# Minibinder mutations at the interface with ferric uptake regulation protein

The target was ferric uptake regulation protein from Bacteroidota.

Target sequence: MQVSIKEVVSIFKRNIERDNLRNTSSRITILKAAYSHKGHFSAETIFNAVKVEAQSVSLATVYNTLELLQQYGLVRTHKFGNQHTEYEATLGYAQHDHMICLDCDKVTEFCDPRIQMIRETMGELLEFQVEKHALNLYGHCQKASCEKAL

Starting binder sequence: MLSRAELEKEYAEFFGEDLLYLLKPHLSRRRRRELRRRIEEAAREFERTGDIEEYFEALVRAGESLVDPNDKKAKRRVRLSERRKNQALLYLAQ

In silico complex, binder last:
Amino acid sequence: MQVSIKEVVSIFKRNIERDNLRNTSSRITILKAAYSHKGHFSAETIFNAVKVEAQSVSLATVYNTLELLQQYGLVRTHKFGNQHTEYEATLGYAQHDHMICLDCDKVTEFCDPRIQMIRETMGELLEFQVEKHALNLYGHCQKASCEKAL
Amino acid sequence: MLSRAELEKEYAEFFGEDLLYLLKPHLSRRRRRELRRRIEEAAREFERTGDIEEYFEALVRAGESLVDPNDKKAKRRVRLSERRKNQALLYLAQ
């Protein structure tokens, strides 16, 4: 599910203000370009896209803005060995977890970012790089949701 | 089923405790008490205003002010906490 660019810009502006950095049109243009791109992209890809609309934007400004976006969680980074960093806009959550009714066998998918955050906190504290998790909760539907309800 | 407001209350409690977990190895006992005090103050303000974004910002500022500016690992953990709060806001906006 895509989030609106308006919400993304709002989050970015609050973070920039907290850091006492200038909220420039260049940074907003770069942010919008990053969120318009499907899949992975490089800083150079964003630079070329932004240059069409805002010719004064430098590659250095693109790198600095992408670093801020990564810091704020608005883009993710991918590395391929010791080569170029690739980026991807934060659009949603990669993993759903499951709630399984022991009475009717219905499986309800859910996504709560706190589960991913607990995973990341434990990895950070235990100095362990967590690649994936699986969470299945087993229980019973309550009343209106269960086909076996009386 | 939790309302948006109920979910925000759950997230506020979660993020307060998560920040304490992340920074505990980097803070003296006195600074841990101060961090908890500031988190509790921010939580009371959130209960009054309902402004989850201001609550999250208060937590980030508390972490930034209490860690040693020369402790690179502690600073990275404050940044990690900031990143997670922004991602939670994106989730809540869906």
């Amino acid at each position: 599910m895509q989030v609106s660019i308006k919400e993304v810009v709002s989050i970015f502006k609050r973070n920039i203000e907290r850091d006492n950095l200038r909220n420039t049109s260049s940074r907003i243009t770069i942010l919008k370009a990053a969120y318009s791109h499907k899949g992975h992209f490089s800083a150079e890809t964003i630079f070329n896209a932004v240059k069409v609309e805002a010719q004064s934007v430098s590659l250095a400004t693109v790198y600095n803005t992408l670093e801020l976006l990564q810091q704020y969680g608005l883009v993710r980074t991918h590395k391929f060995g010791n080569q170029h960093t690739e980026y991807e806009a934060t659009l949603g959550y990669a993993q759903h977890d499951h709630m399984i009714c022991l009475d009717c066998d219905k499986v309800t998918e859910f996504c709560d970012p706190r589960i991913q955050m607990i995973r990341e906190t434990m990895g950070e504290l235990l100095e362990f790089q967590v690649e994936k998790h699986a969470l299945n909760l087993y229980g019973h539907c309550q009343k209106a949701s269960c086909e076996k309800a009386l | 089923m939790l309302s948006r407001a109920e979910l925000e209350k759950e997230y506020a409690e979660f993020f307060g405790e998560d920040l304490l977990y992340l920074l505990k190895p980097h803070l003296s006992r006195r600074r841990r008490r101060e961090l908890r005090r500031r988190i509790e103050e921010a939580a009371r303000e959130f209960e009054r205003t309902g402004d989850i974004e201001e609550y999250f910002e208060a937590l980030v500022r508390a972490g930034e002010s209490l860690v040693d500016p020369n402790d690179k690992k502690a600073k990275r953990r404050v940044r990690l906490s900031e990143r997670r709060k922004n991602q939670a806001l994106l989730y809540l906006a869906q």

All structures and binding outcomes described here were predicted by computation, and none was measured.

## Binder helices 3 and 4

Trial 1 introduced E57H and R61L in binder helix 3 and L89H in helix 4. The starting design, which served as the baseline, had no reliable placement on the target, so the old residues had no assignable contacts. The variant ranked lower. It too lacked a settled pose, leaving no contacts to explain the difference.

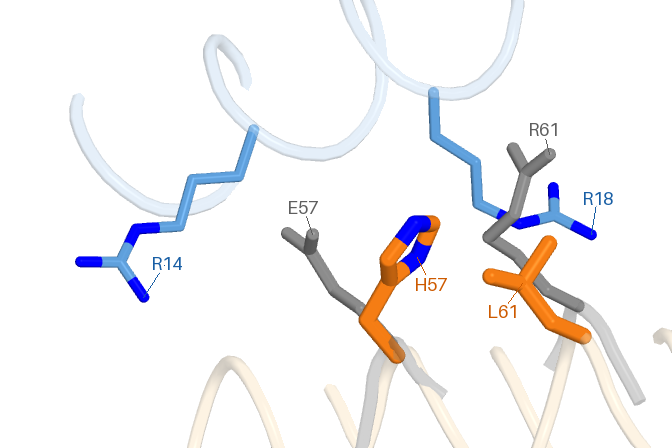
Binder mutations E57H and R61L with target R14 and R18; close-ups show old side chains in gray, new ones in orange and target residues in blue. The close-ups each come from a single predicted structure, whose polar contacts are dashed; the discussion ignores those that don't recur across predictions.

Trial 2 applied E40A (helix 2), E57K (helix 3), R83K and A88L (both helix 4) to the same unplaced design. The modelled interface improved, and all four entered the baseline. A defined pose emerged, with binder K83 against target Q71 and G73 and binder L88 against target M117; A40 and K57 made no lasting contact. Leucine offers a methionine more nonpolar surface than alanine does, which may have helped, although no mutation was isolated.

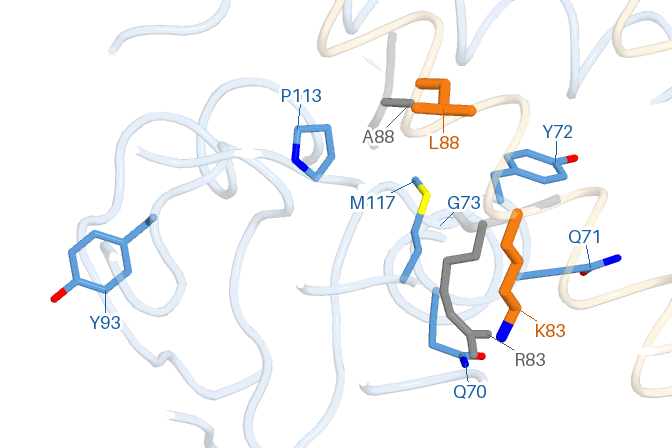
Binder mutations R83K and A88L with target Q71, G73, P113 and M117.

Trial 3 made E82D and L89P in helix 4. Binder E82 had formed a salt bridge with target R18, while L89 only grazed target I11 and R14. This variant ranked far lower and could not be placed reliably. Proline lacks the backbone NH needed for helical hydrogen bonding, so distortion of helix 4 was a plausible cause.

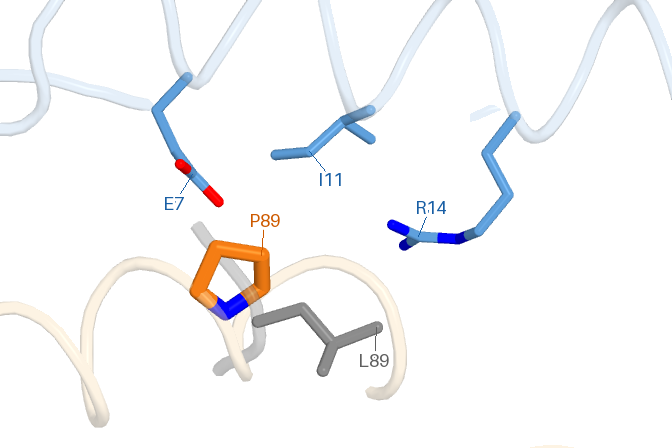
Binder mutation L89P with target E7, I11 and R14.

## The surface around target M117 and its flanks

Trial 4 combined Y11R and F14N in helix 1 with L89N. Binder Y11 had rested on target P113 and R114, F14 on target R114, M117 and I118, and L89 lightly on target I11 and R14. The modelled interface deteriorated sharply, with no dependable pose remaining. Polar replacements probably could not cover this patch as the aromatic rings had, and the new arginine may have been repelled by target R114.

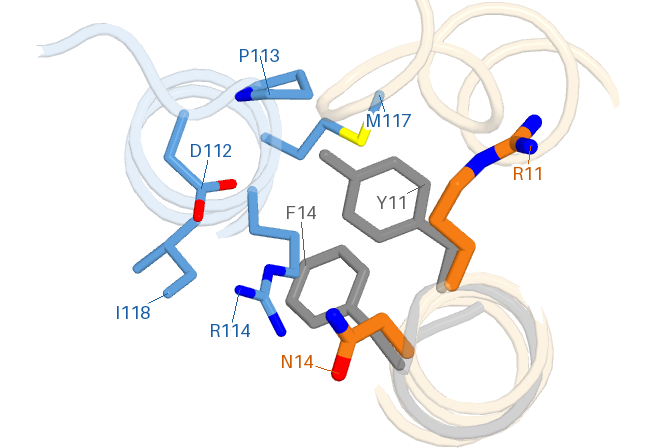
Binder mutations F14N and Y11R, laid onto the earlier design's pose, with target P113, R114, M117 and I118.

In trial 5, helix 4 received R77H, R79H, K83P and R84D. Binder R77 had met target E124 through packing, a salt bridge and a backbone hydrogen bond. R79 had brushed target Q71, and K83 had lain against Q71 and G73. R84 had packed against target M117, hydrogen-bonded to its backbone and to T121, and paired with E120. The result ranked much lower, without a defined placement. Removing positive charge opposite target glutamates, adding an acid there and inserting a helical proline could each have contributed.

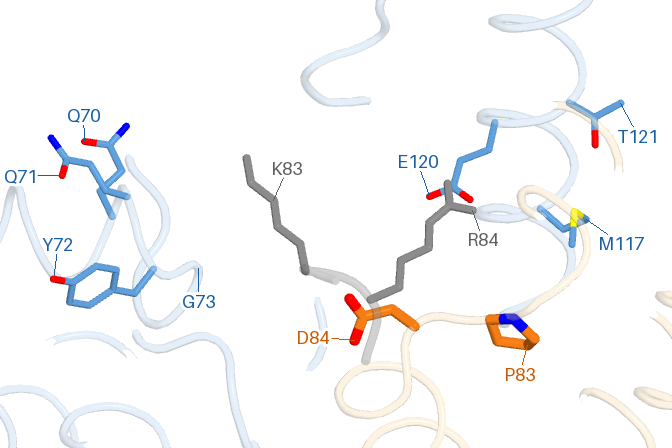
Binder mutations R84D and K83P with target Q71, G73, M117, E120 and T121.

Trial 6 paired F14M with E53V in helix 3. Binder F14 had covered target R114, M117 and I118, and E53 had made a salt bridge with target R14. A large deterioration of the modelled interface followed, and the pose became uncertain. Methionine is nonpolar but lacks the flat, rigid face of phenylalanine, and valine cannot pair with arginine; either loss may have mattered.

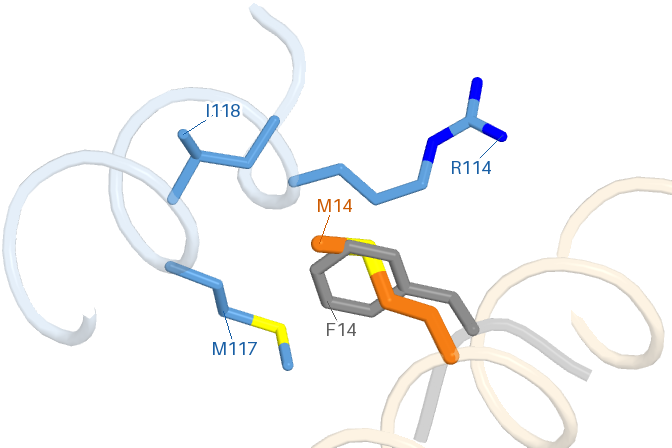
Binder mutation F14M with target R114, M117 and I118.

## The binder's C-terminal end and helix 1

Trial 7 tested E53Y with L90Y and Y91R, near the end of helix 4. Besides the salt bridge from binder E53 to target R14, the old contacts were binder L90 against target V8 and I11, and binder Y91 against target P113. The design ranked lower and had no trustworthy pose. Possible reasons included the missing acid, crowding at position 90 and a charge replacing the ring beside target P113.

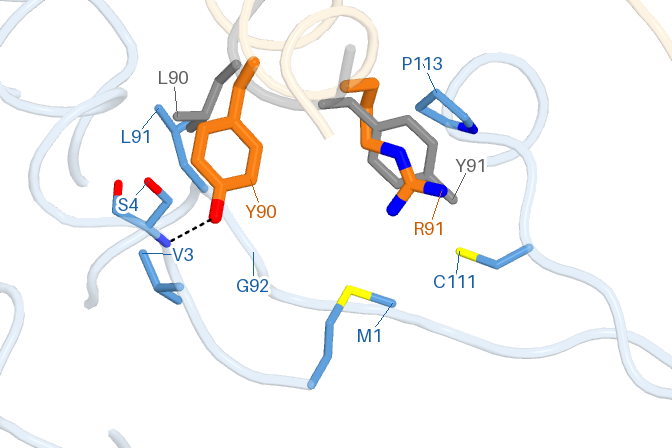
Binder mutations L90Y and Y91R with target V3, L91 and P113.

Trial 8 comprised Y21L in helix 1, K83S and L88F in helix 4, and Q94L at the C terminus. Binder Y21 had contacted target T121 and L125, K83 target Q71 and G73, L88 target M117, and Q94 target V3. The modelled interface deteriorated. No clear pose survived to locate the cause, although shorter side chains at 21 and 83 may have fallen short of their partners.

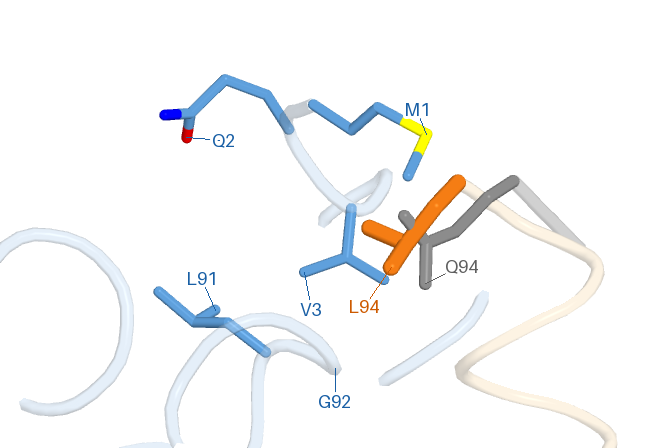
Binder mutation Q94L with target M1, Q2, V3 and L91.

Y21L recurred in trial 9, alongside L22F, L88T and L89V. Binder Y21 had lain on target T121 and L125, L22 on T121, and L88 on M117, with L89 at the edge of target I11 and R14. The combination ranked far below the baseline and lost its defined placement. Threonine and valine branch close to the backbone and suit helices less well than leucine, so helix 4 may have suffered along with the packing.

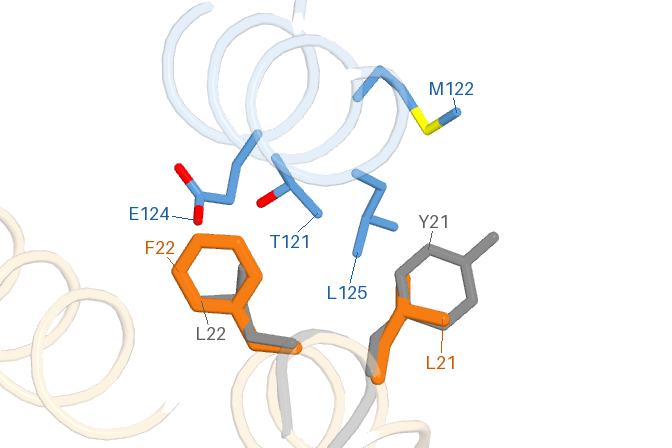
Binder mutations L22F and Y21L, laid onto the earlier design's pose, with target T121, E124 and L125.

## Contacts along helix 4 and its neighbours

Trial 10 brought together E82D, K83R and Y91F. Binder E82 had paired with target R18, K83 had touched target Q71 and G73, and Y91 had sat on target P113. The variant ranked higher and became the baseline. D82 kept the salt bridge, R83 also reached target Y72, and F91 added target M1 and L91. Binder L88 gained target P113, though binder K85 now lay near the like-charged target R18.

Broader packing by R83 and F91 may have accounted for the gain, but their shares were not separable. Since R83 restored the starting residue, lysine was evidently not required for the pose found in trial 2. The tolerance of D82 also pointed to L89P as the likelier problem in trial 3.

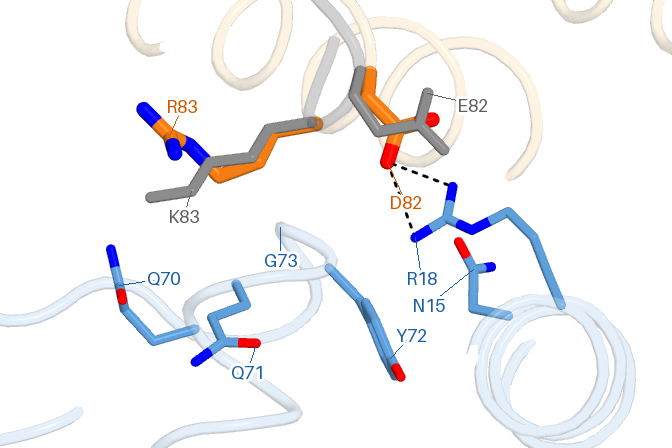
Binder mutations K83R and E82D with target R18, Q71, Y72 and G73.

Trial 11 made L22Y and L88I, where binder L22 had touched target T121 and L88 had spanned target P113 and M117. The modelled interface deteriorated greatly, and the binder was no longer reliably placed. Tyrosine may have been too bulky at 22, or the branching of isoleucine may have fitted poorly at 88.

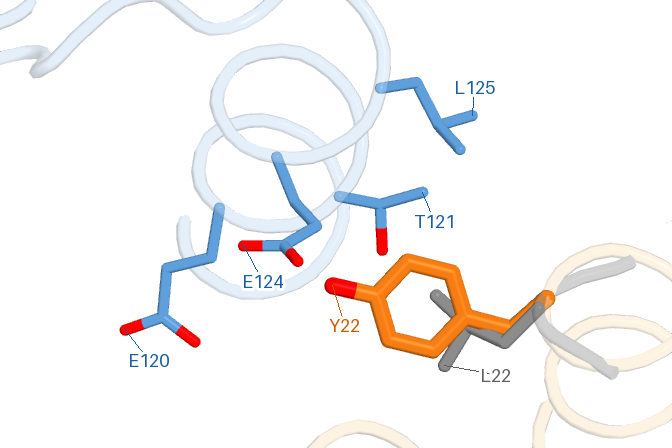
Binder mutation L22Y with target E120, T121, E124 and L125.

Trial 12 repeated L88I with Y11L and L22Q. Binder Y11 had contacted target P113 and R114, L22 target T121, and L88 target P113 and M117. It ranked far lower, although a pose persisted. L11 kept R114, Q22 kept T121 and I88 kept M117, but neither L11 nor I88 reached P113. Binder L90 also lost target L91, while binder R76 gained packing against target E124. Reduced cover of P113 was a plausible cause, suggesting that shape mattered as well as hydrophobicity.

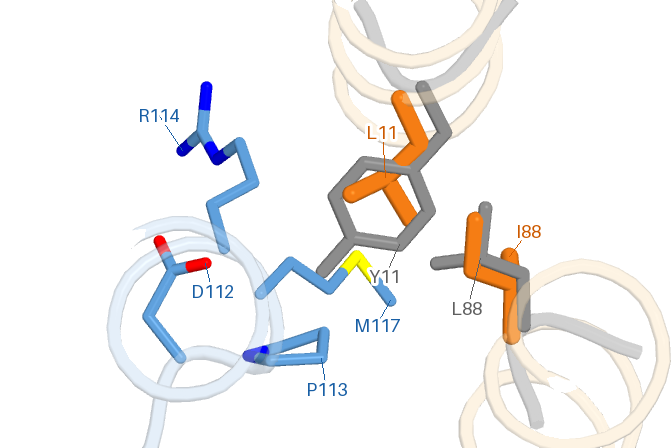
Binder mutations Y11L and L88I with target P113, R114 and M117.

Trial 13 changed only L80H, at a helix 4 position that had packed against target E124. The modelled interface deteriorated severely. H80 held no consistent target contact, and binder Y21 lost target T121. The leucine probably supported neighbouring packing in a way that the more polar histidine ring could not.

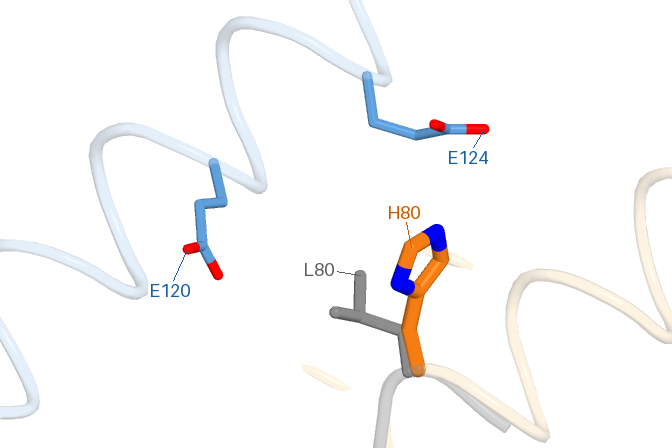
Binder mutation L80H with target E120 and E124.

Trial 14 tested Q94M alone. The terminal glutamine had lain against target M1, Q2 and V3. With methionine, the design ranked lower. M94 retained M1 and V3 but not Q2; binder Q87 gained target M117, and binder L88 lost target P113. A polar side chain may have suited this chain end better, though these small shifts did not establish a cause.

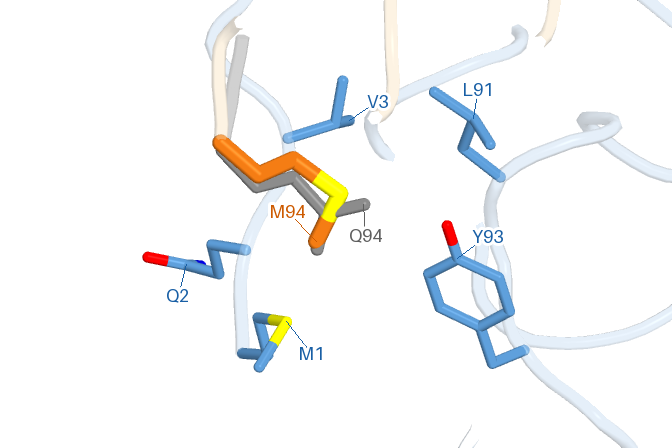
Binder mutation Q94M with target M1, Q2 and V3.

## Polar sites at target T121, R14 and R114

Trial 15 made D18E in helix 1, where the binder aspartate had hydrogen-bonded to target T121. The modelled interface was essentially unchanged, and the baseline kept D18. Glutamate preserved the hydrogen bond, while binder Q87 lost its packing against target G73. Either acid apparently could reach the threonine.

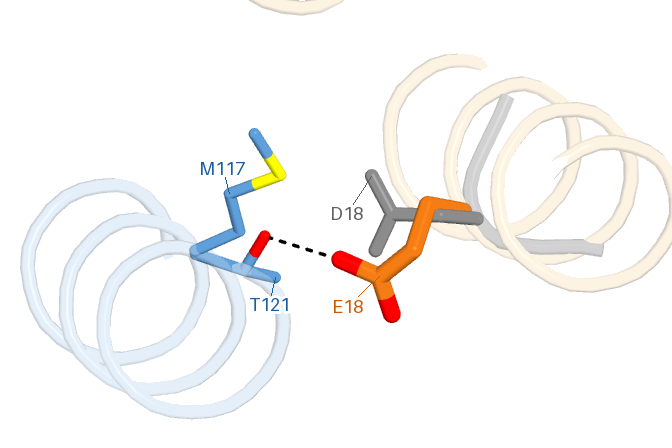
Binder mutation D18E with target M117 and T121.

Trial 16 introduced K57W in helix 3, replacing a lysine with no persistent target contact. The modelled interface improved, and W57 was carried forward. The tryptophan lay against target R14, N15 and R18. Binder E54 gained a salt bridge with target R14 and binder K85 a hydrogen bond to target N15, although binder R61 came near the like-charged R14. The broad indole ring probably suited the long arginine side chains, and removing lysine may have eased repulsion.

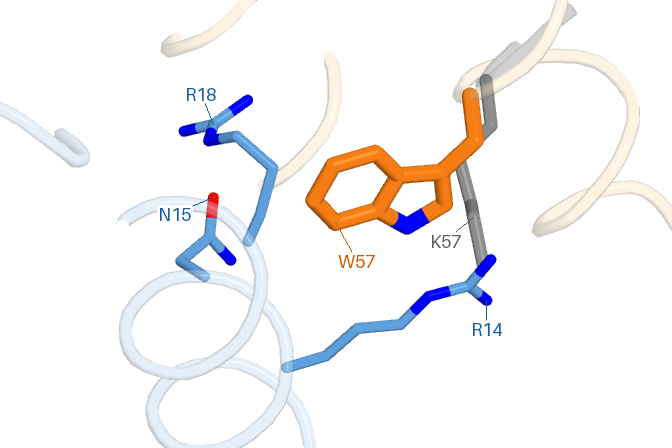
Binder mutation K57W with target R14, N15 and R18.

Trial 17 combined E10D with D18E in helix 1. Binder E10 had formed a salt bridge with target R114, and D18 a hydrogen bond to target T121. The pair ranked higher and was retained. E18 kept the hydrogen bond, whereas D10 only skimmed R114, so the contacts did not explain the gain. D18E alone had been neutral, hinting at a role for E10D, but that comparison preceded W57.

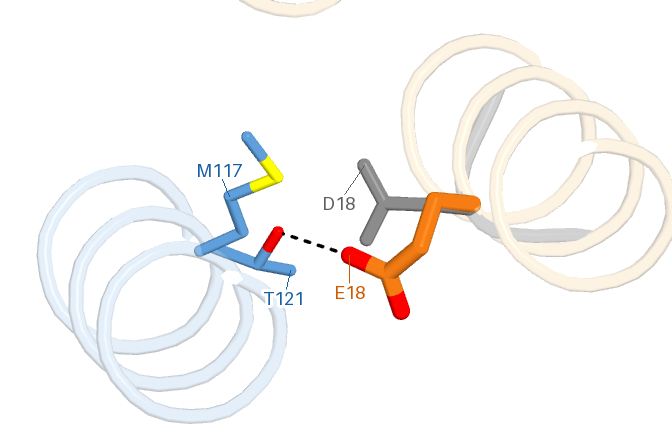
Binder mutation D18E with target M117 and T121.

## The resulting interface

The design from trial 17 was the best overall, ranking far above the start with a confidently predicted interface. Relative to the start, it carried E10D, D18E, E40A, E57W, E82D, A88L and Y91F.

Final binder sequence: MLSRAELEKDYAEFFGEELLYLLKPHLSRRRRRELRRRIAEAAREFERTGDIEEYFWALVRAGESLVDPNDKKAKRRVRLSDRRKNQLLLFLAQ

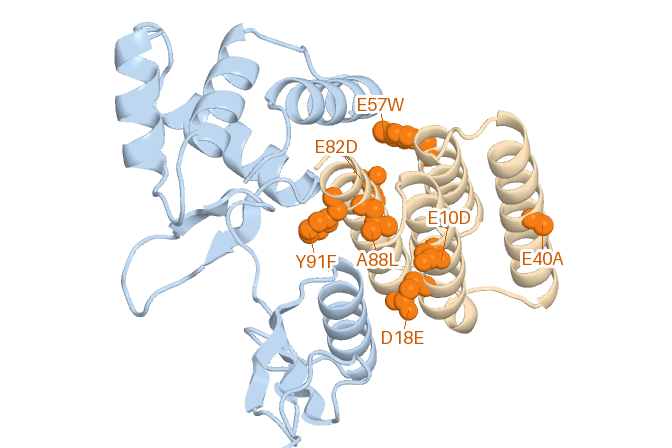
The final complex, with the target in pale blue, the binder in pale orange and side chains that differ from the start as orange spheres.

The predictions favored nonpolar cover of the target surface from P113 to L125, supplied by aromatic binder residues Y11, F14, Y21 and F91 and by L88. Binder L90 served a second nonpolar patch, including target V8, I11, L74 and L91. Leucine was also preferred to histidine at binder position 80, and glutamine to methionine at 94.

Around this packing, the predictions favored complementary charge. Acidic binder E53, E54 and D82 faced target R14 and R18, with a large aromatic ring at 57 lying across both. Basic binder K73, R76 and R77 faced target E127 and E124. Binder R84 and an acid at 18 hydrogen-bonded to target T121, while R83, N86 and Q87 engaged the target stretch from Q71 to G73.

Variants predicted to fare poorly put proline in helix 4, removed the rings at 11, 14 or 21, replaced leucine at 22, 88 or 89, or gave up the charges at 53, 77 or 84. Those mutations came in combinations, so they were grounds for caution rather than individually established rules.